# Substitutions in a minibinder against a Maricaulaceae Xcc1710-like domain-containing protein

Target sequence: MASELRVPAIDAFGDGGFRIGGVRKDGATLILDGAARAWTGAPDSPAGLAPEHFDDLIGARLRPDVVVLGAGARLVHPPADVRRAFREAGIGLEVMDTGSACRAYNLLASEARRVYAALLPV

Starting binder sequence: PERRYFRHGDRPIIVVEIRDAKNEDGLARDKPQRLPGGELQFPVPPSEVESFIAFLRSMGYEEIPRP

Modelled complex:
């Protein structure tokens, strides 16, 4: 049933994008406040991530409990300064391959957690 | 399809349905399904099972036999 999740779910992923709440989003995608937007400036790989790539999530008006990072086809860890930025902000960071990240996002959102996502496409 | 079951306290049981599931447009279907018994079922391709299970364990879920 579509309403069993409190926010639009990630319905599907692949072919360089996502379907979120029934709407296709091409390319790297951020989800905050239940809405998807383009992740402008996202690198092709998590190795290229820097704290400024997460400014919209860390500086969101409503602070998230946790951010889920979808690292692409497989788990690749972001640089240590990214993890430090999240730790200093008091925001959890869960890093996994993009498919698992979509599932984690849907699970966390279903548990009334304030969860945002940063997703590299596959 | 093979299913593995996970529990954490009084939260819904998580059912990991292991199958290579793409919808009609070739995209991986990711939306979980709530089952009649209150479980939350996720379709997970075999190649992604261990990553998702590692996430569940990090959240405090533990695997249980089929209830």
């Amino acid at each position: 049933m579509a309403s069993e999740l409190r926010v639009p779910a990630i319905d599907a992923f692949g072919d360089g994008g996502f379907r979120i709440g029934g709407v296709r989003k091409d390319g790297a995608t951020l989800i905050l406040d239940g809405a998807a937007r383009a992740w402008t400036g996202a690198p092709d790989s998590p190795a290229g991530l820097a704290p400024e790539h997460f400014d919209d999530l860390i500086g969101a008006r409503l602070r998230p409990d946790v951010v889920v990072l979808g690292a692409g086809a497989r788990l690749v860890h972001p640089p240590a300064d990214v993890r430090r930025a999240f730790r200093e902000a008091g925001i959890g960071l869960e890093v996994m391959d993009t498919g698992s990240a979509c599932r984690a996002y849907n699970l966390l959102a279903s548990e009334a957690r304030r969860v945002y996502a940063a997703l590299l496409p596959v | 399809p093979e299913r593995r079951y996970f529990r954490h306290g009084d939260r819904p049981i998580i059912v990991v349905e292991i199958r290579d599931a793409k919808n009609e447009d070739g995209l991986a279907r990711d939306k979980p399904q709530r089952l009649p018994g209150g479980e939350l079922q996720f379709p997970v391709p075999p190649s992604e099972v261990e990553s998702f299970i590692a996430f569940l364990r990090s959240m405090g879920y533990e695997e249980i036999p089929r209830p």

All structures are computed, and each effect comes from comparing predicted interfaces rather than from measurement.

## P32A + F52E

Introduce P32A + F52E and predicted binding falls sharply. In the starting binder, loop residue P32 rests on target N106, and helix residue F52 on target R103. The variant cannot be placed reliably. Lost packing is a plausible cause, but the two substitutions cannot be judged separately.

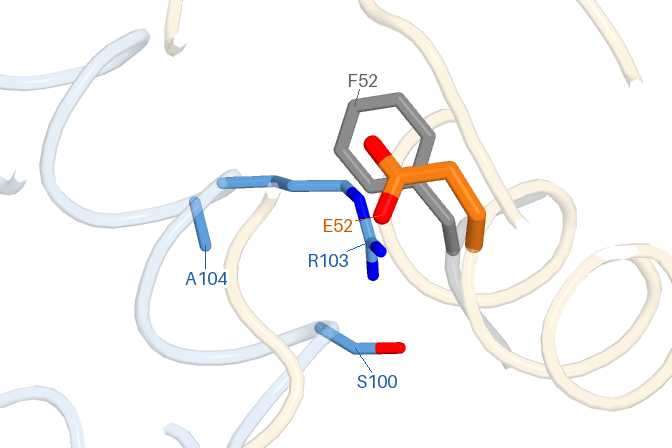
F52E overlaid on the earlier pose near target S100, R103 and A104, with the old side chain gray, the new one orange and target residues blue. Only one of the repeated predictions is pictured each time, with dashes for its possible hydrogen bonds; the description keeps to bonds found in a majority of the models.

## A28I + K31D

A28I + K31D is a probable wash for modelled binding. In the binder's loop, isoleucine keeps alanine's packing and backbone hydrogen bond with target F13. Position 31 only grazes target I10, D11 and N106 with either charge. The starting design stays.

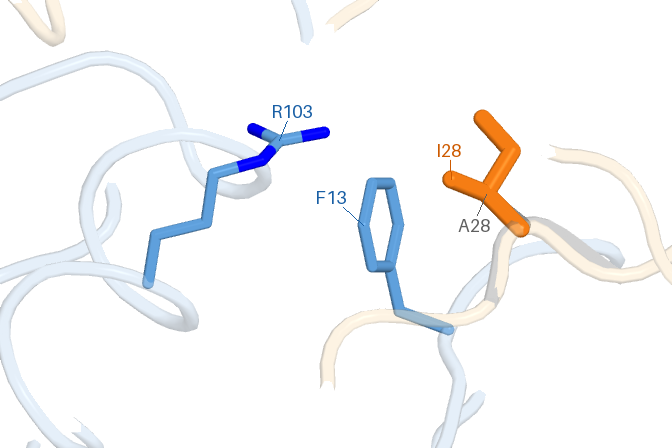
A28I beside target F13 and R103.

## L27V + R29M

The predicted change in binding for L27V + R29M is a decrease. Binder L27 lies across target residues A12 to D15, while its loop neighbor R29 hardly reaches target D11. The shorter valine may cover that stretch poorly, although the variant gives no dependable pose to check.

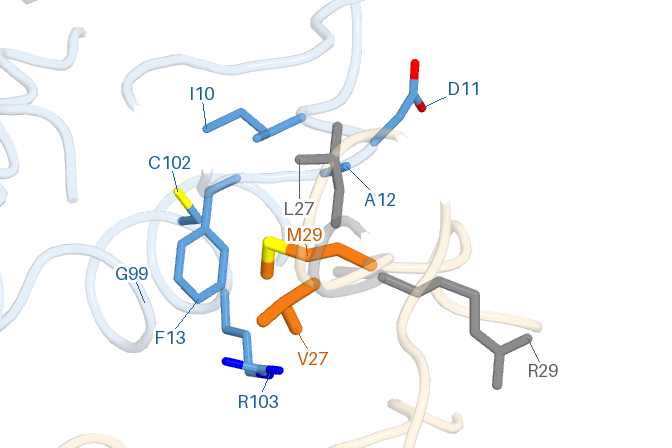
L27V + R29M near target D11, A12, F13 and R103.

## F52D + F55R

F52D + F55R is expected to weaken binding greatly. On the binder's helix, F52 meets target R103, and F55 sits among target E94, M96, A104 and L108. The variant's placement is uncertain, but charged groups probably suit this largely nonpolar patch badly, since burying them means stripping away water.

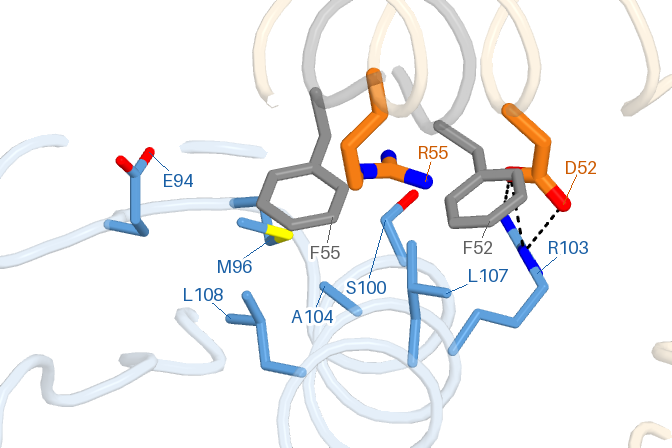
F52D + F55R among target E94, M96, R103, A104 and L108.

## S58Y

Introduce S58Y and predicted binding hardly shifts. On the binder's helix, serine scarcely reaches target E94, whereas tyrosine packs against it and forms a hydrogen bond. Losses elsewhere, including the hydrogen bond from binder S51 to target D97, may offset this. The starting design remains the best design so far.

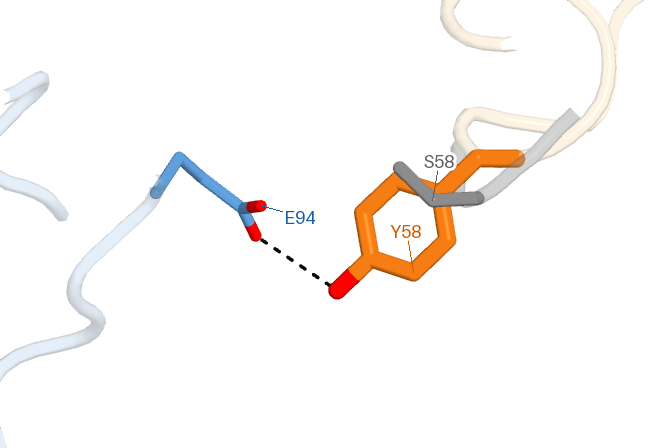
S58Y beside target E94.

## D25G + S58R

D25G + S58R is a probable improvement in computed binding. Binder R58 forms a salt bridge with target E94, and binder M59 now packs against that glutamate too. In the loop, G25 gives up aspartate's salt bridge to target R19. A long, positive side chain facing E94 is a reasonable explanation, though glycine's flexibility may also contribute. Both substitutions are carried forward.

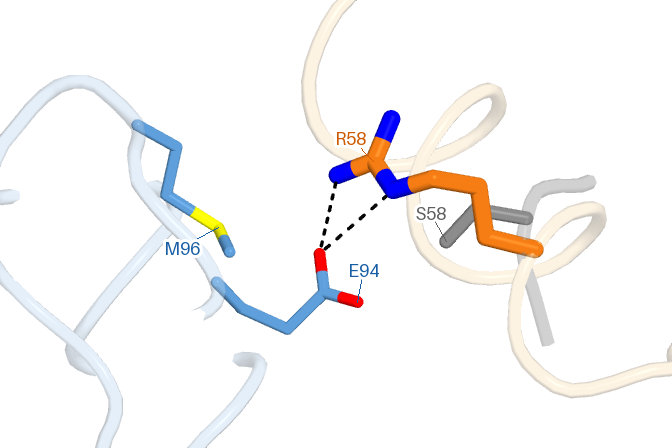
S58R near target E94 and M96.

## A28I

For A28I alone, the predicted change in binding is an increase. The binder's loop keeps its packing and backbone hydrogen bond with target F13, now offering the ring more nonpolar surface. Binder K31 gains packing on target A9 and a salt bridge to target D11, although binder D30 loses contact with target C102 and N106. Aspartate could not form that bridge, which may explain why A28I + K31D shows no gain, but the backgrounds also differ. A28I joins the best design so far.

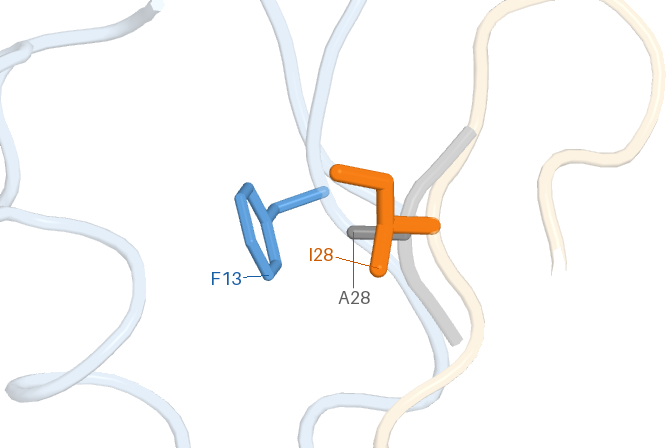
A28I against target F13.

## Y61V

Y61V is expected to weaken binding severely. Binder Y61, in a loop, lays its ring on target L107 and hydrogen bonds to target E111. Valine, short and without a hydroxyl, makes no lasting contact. A new hydrogen bond from binder H8 to target E111 apparently cannot compensate.

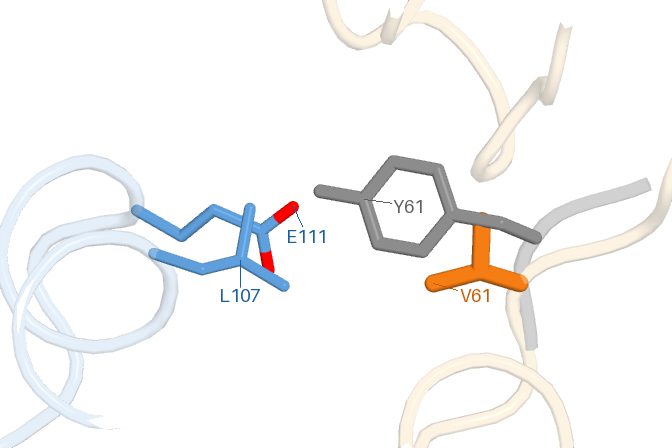
Y61V near target L107 and E111.

## R29A + P32A

Introduce R29A + P32A and the result is a steep decline in predicted binding. A29 removes a positive charge near target R19, which ought to ease repulsion, but A32 loses proline's packing on target N106. That contact, or proline's stiffening of the binder's loop, may matter. Both variants containing P32A fare badly, yet neither isolates it.

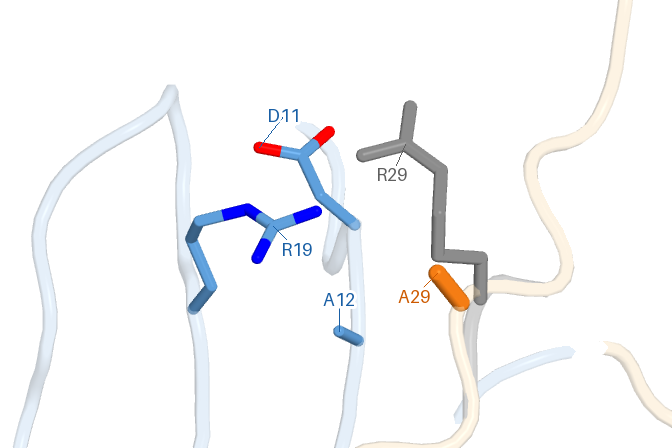
R29A near target D11, A12 and R19.

## D30Q + K31Y

D30Q + K31Y is a probable major impairment of modelled binding. Binder D30 pairs its backbone with target D11 and forms a salt bridge with target R103, while K31 engages target A9 and D11. In the variant the binder shifts: Q30 hydrogen bonds to target S110, Y31 finds no stable partner, and I28 leaves target F13. The loop seems to lose its alignment with the target's strand.

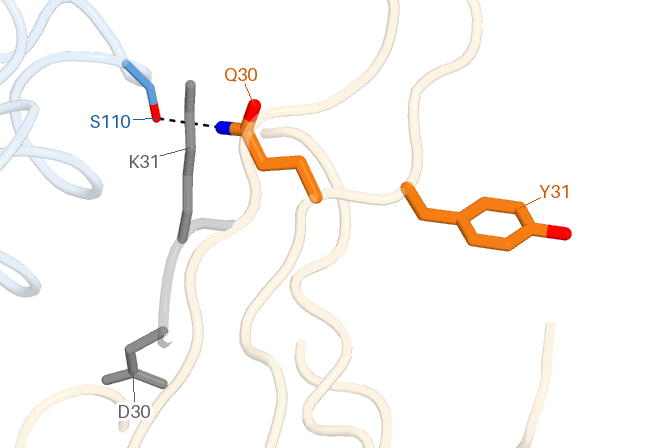
D30Q + K31Y near target S110, with the old binder overlaid on the new pose.

## I28Y + L56I

The computed change in binding for I28Y + L56I is a large decrease. Binder Y28 retains the contacts with target F13, but on the helix I56 only brushes target L107, where leucine packs against it. Binder K31 also loses its salt bridge to target D11. Either a bulky ring in the loop or altered branching in the helix could be responsible.

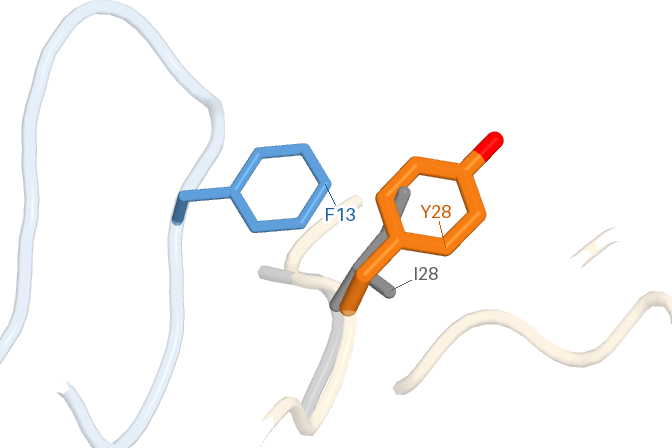
I28Y beside target F13.

## R11G + K31I

R11G + K31I is expected to weaken binding substantially. Binder G11 loses arginine's packing and salt bridge with target E111. Binder I31 still touches target D11, but cannot pair with its charge and no longer packs on target A9. Removing positive loop residues from two acidic sites is the likely cost, in unknown shares.

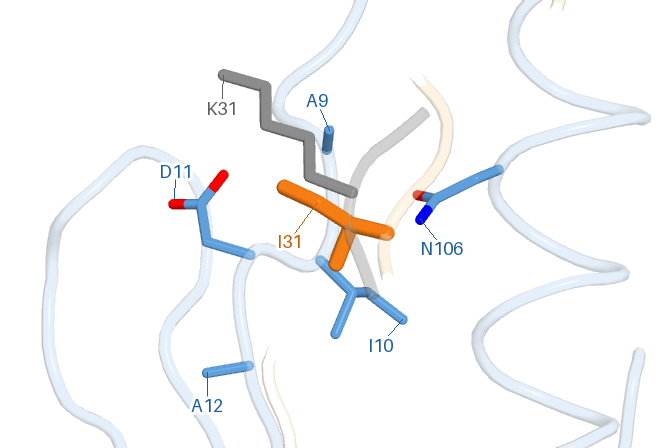
K31I near target A9, I10, D11 and N106.

## I28S + R29T

Introduce I28S + R29T and predicted binding declines. Binder S28 keeps both kinds of contact with target F13, and T29 removes the like charge near target R19, so the direct contacts do not explain the result. Serine's smaller nonpolar surface may contribute, as may the lost packing of binder K31 on target A9.

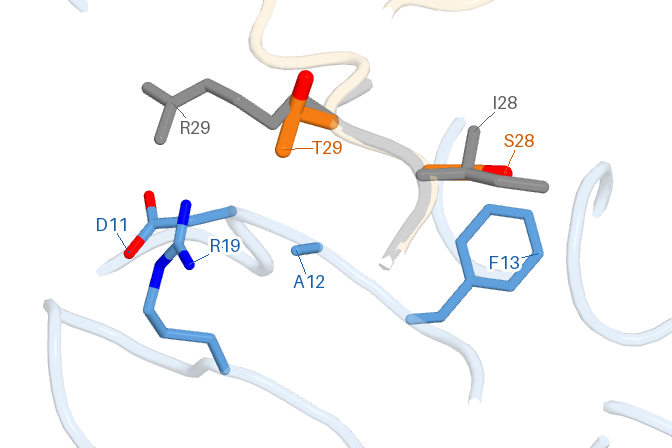
I28S + R29T near target D11, A12, F13 and R19.

## I14V + D30A

I14V + D30A is a probable large improvement in modelled binding. On a binder strand, V14 packs against target L107 as isoleucine does. In the loop, A30 gives up the salt bridge to target R103 but keeps the backbone pairing with target D11. It also packs on target F13 and C102, and its backbone hydrogen bonds to target N106.

Nearby, binder L27 gains packing on target F13 and D15, and the backbone of binder R29 bonds to target R103, although K31 loses its salt bridge. A small nonpolar residue may let the loop settle more snugly, but V14's share is unknown. Both substitutions are carried forward.

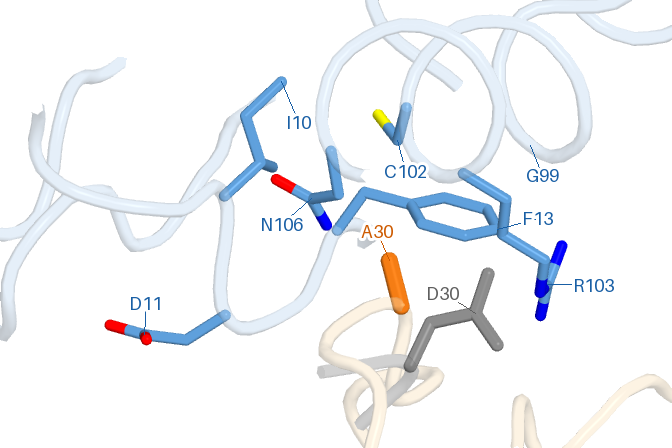
D30A among target D11, F13, C102, R103 and N106.

## K31Y

For K31Y, the predicted change in binding is a large decrease. In the best design so far, binder K31 packs on target A9 and D11 and pairs its backbone with the latter. With tyrosine, no trustworthy pose emerges. A rigid ring may fit poorly where the slender, flexible lysine lies, which could also contribute to the D30Q + K31Y result.

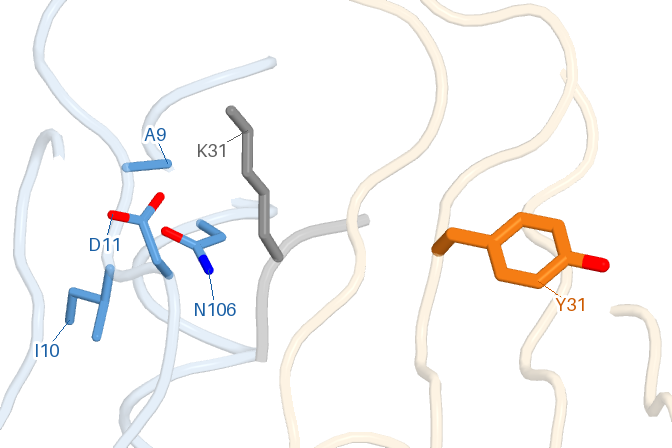
K31Y overlaid on the earlier pose near target A9, I10, D11 and N106.

## A21W + F42W

A21W + F42W is expected to weaken binding. In the binder's loop, A21 just grazes target R103, and W21 makes no persistent contact. On a binder strand, W42 keeps phenylalanine's packing on target R103 and L107 and adds target N106. However, binder V14 loses target L107 and binder A30 loses target C102, suggesting that added bulk displaces neighbors. Neither substitution is kept.

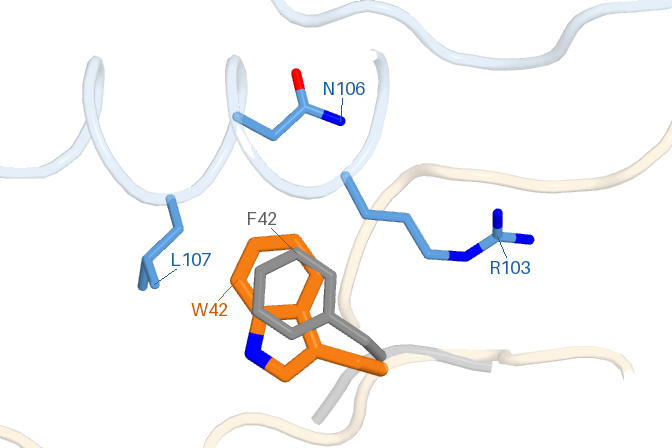
F42W against target R103, N106 and L107.

## I14V + D25G + A28I + D30A + S58R

The best design overall carries these five substitutions and is predicted to bind far better than the starting design, with a confidently modelled interface.

Final binder sequence: PERRYFRHGDRPIVVVEIRDAKNEGGLIRAKPQRLPGGELQFPVPPSEVESFIAFLRRMGYEEIPRP

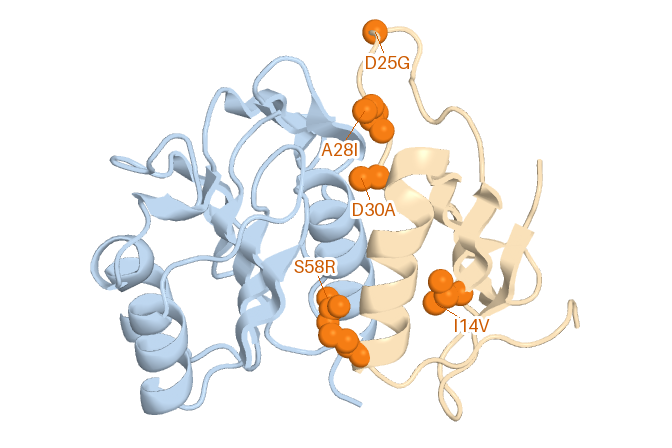
The final complex, with the target pale blue, the binder pale orange and side chains that differ from the start as orange spheres.

## What the target wants from a binder

The predictions favor a binder loop, residues 27 to 32, whose backbone pairs with target D11 and F13. Isoleucine is preferred to alanine at 28, and lysine to tyrosine at 31. Paired substitutions give less direct support for leucine at 27, a small nonpolar residue at 30 and proline at 32.

Against the target's helix, the favored design places aromatic F42, F52 and F55, with aliphatic V14 on target L107. Binder Y61 supplies both a ring for that leucine and a hydroxyl for target E111. Arginines at binder positions 11 and 58 complement target E111 and E94, respectively.

The predictions disfavor a short side chain like valine at binder position 61, tyrosine at 31, charges at 52 and 55 together, and joint removal of R11 and K31. They also caution against adding bulk merely to gain a contact, since the gain can come at the expense of neighboring packing.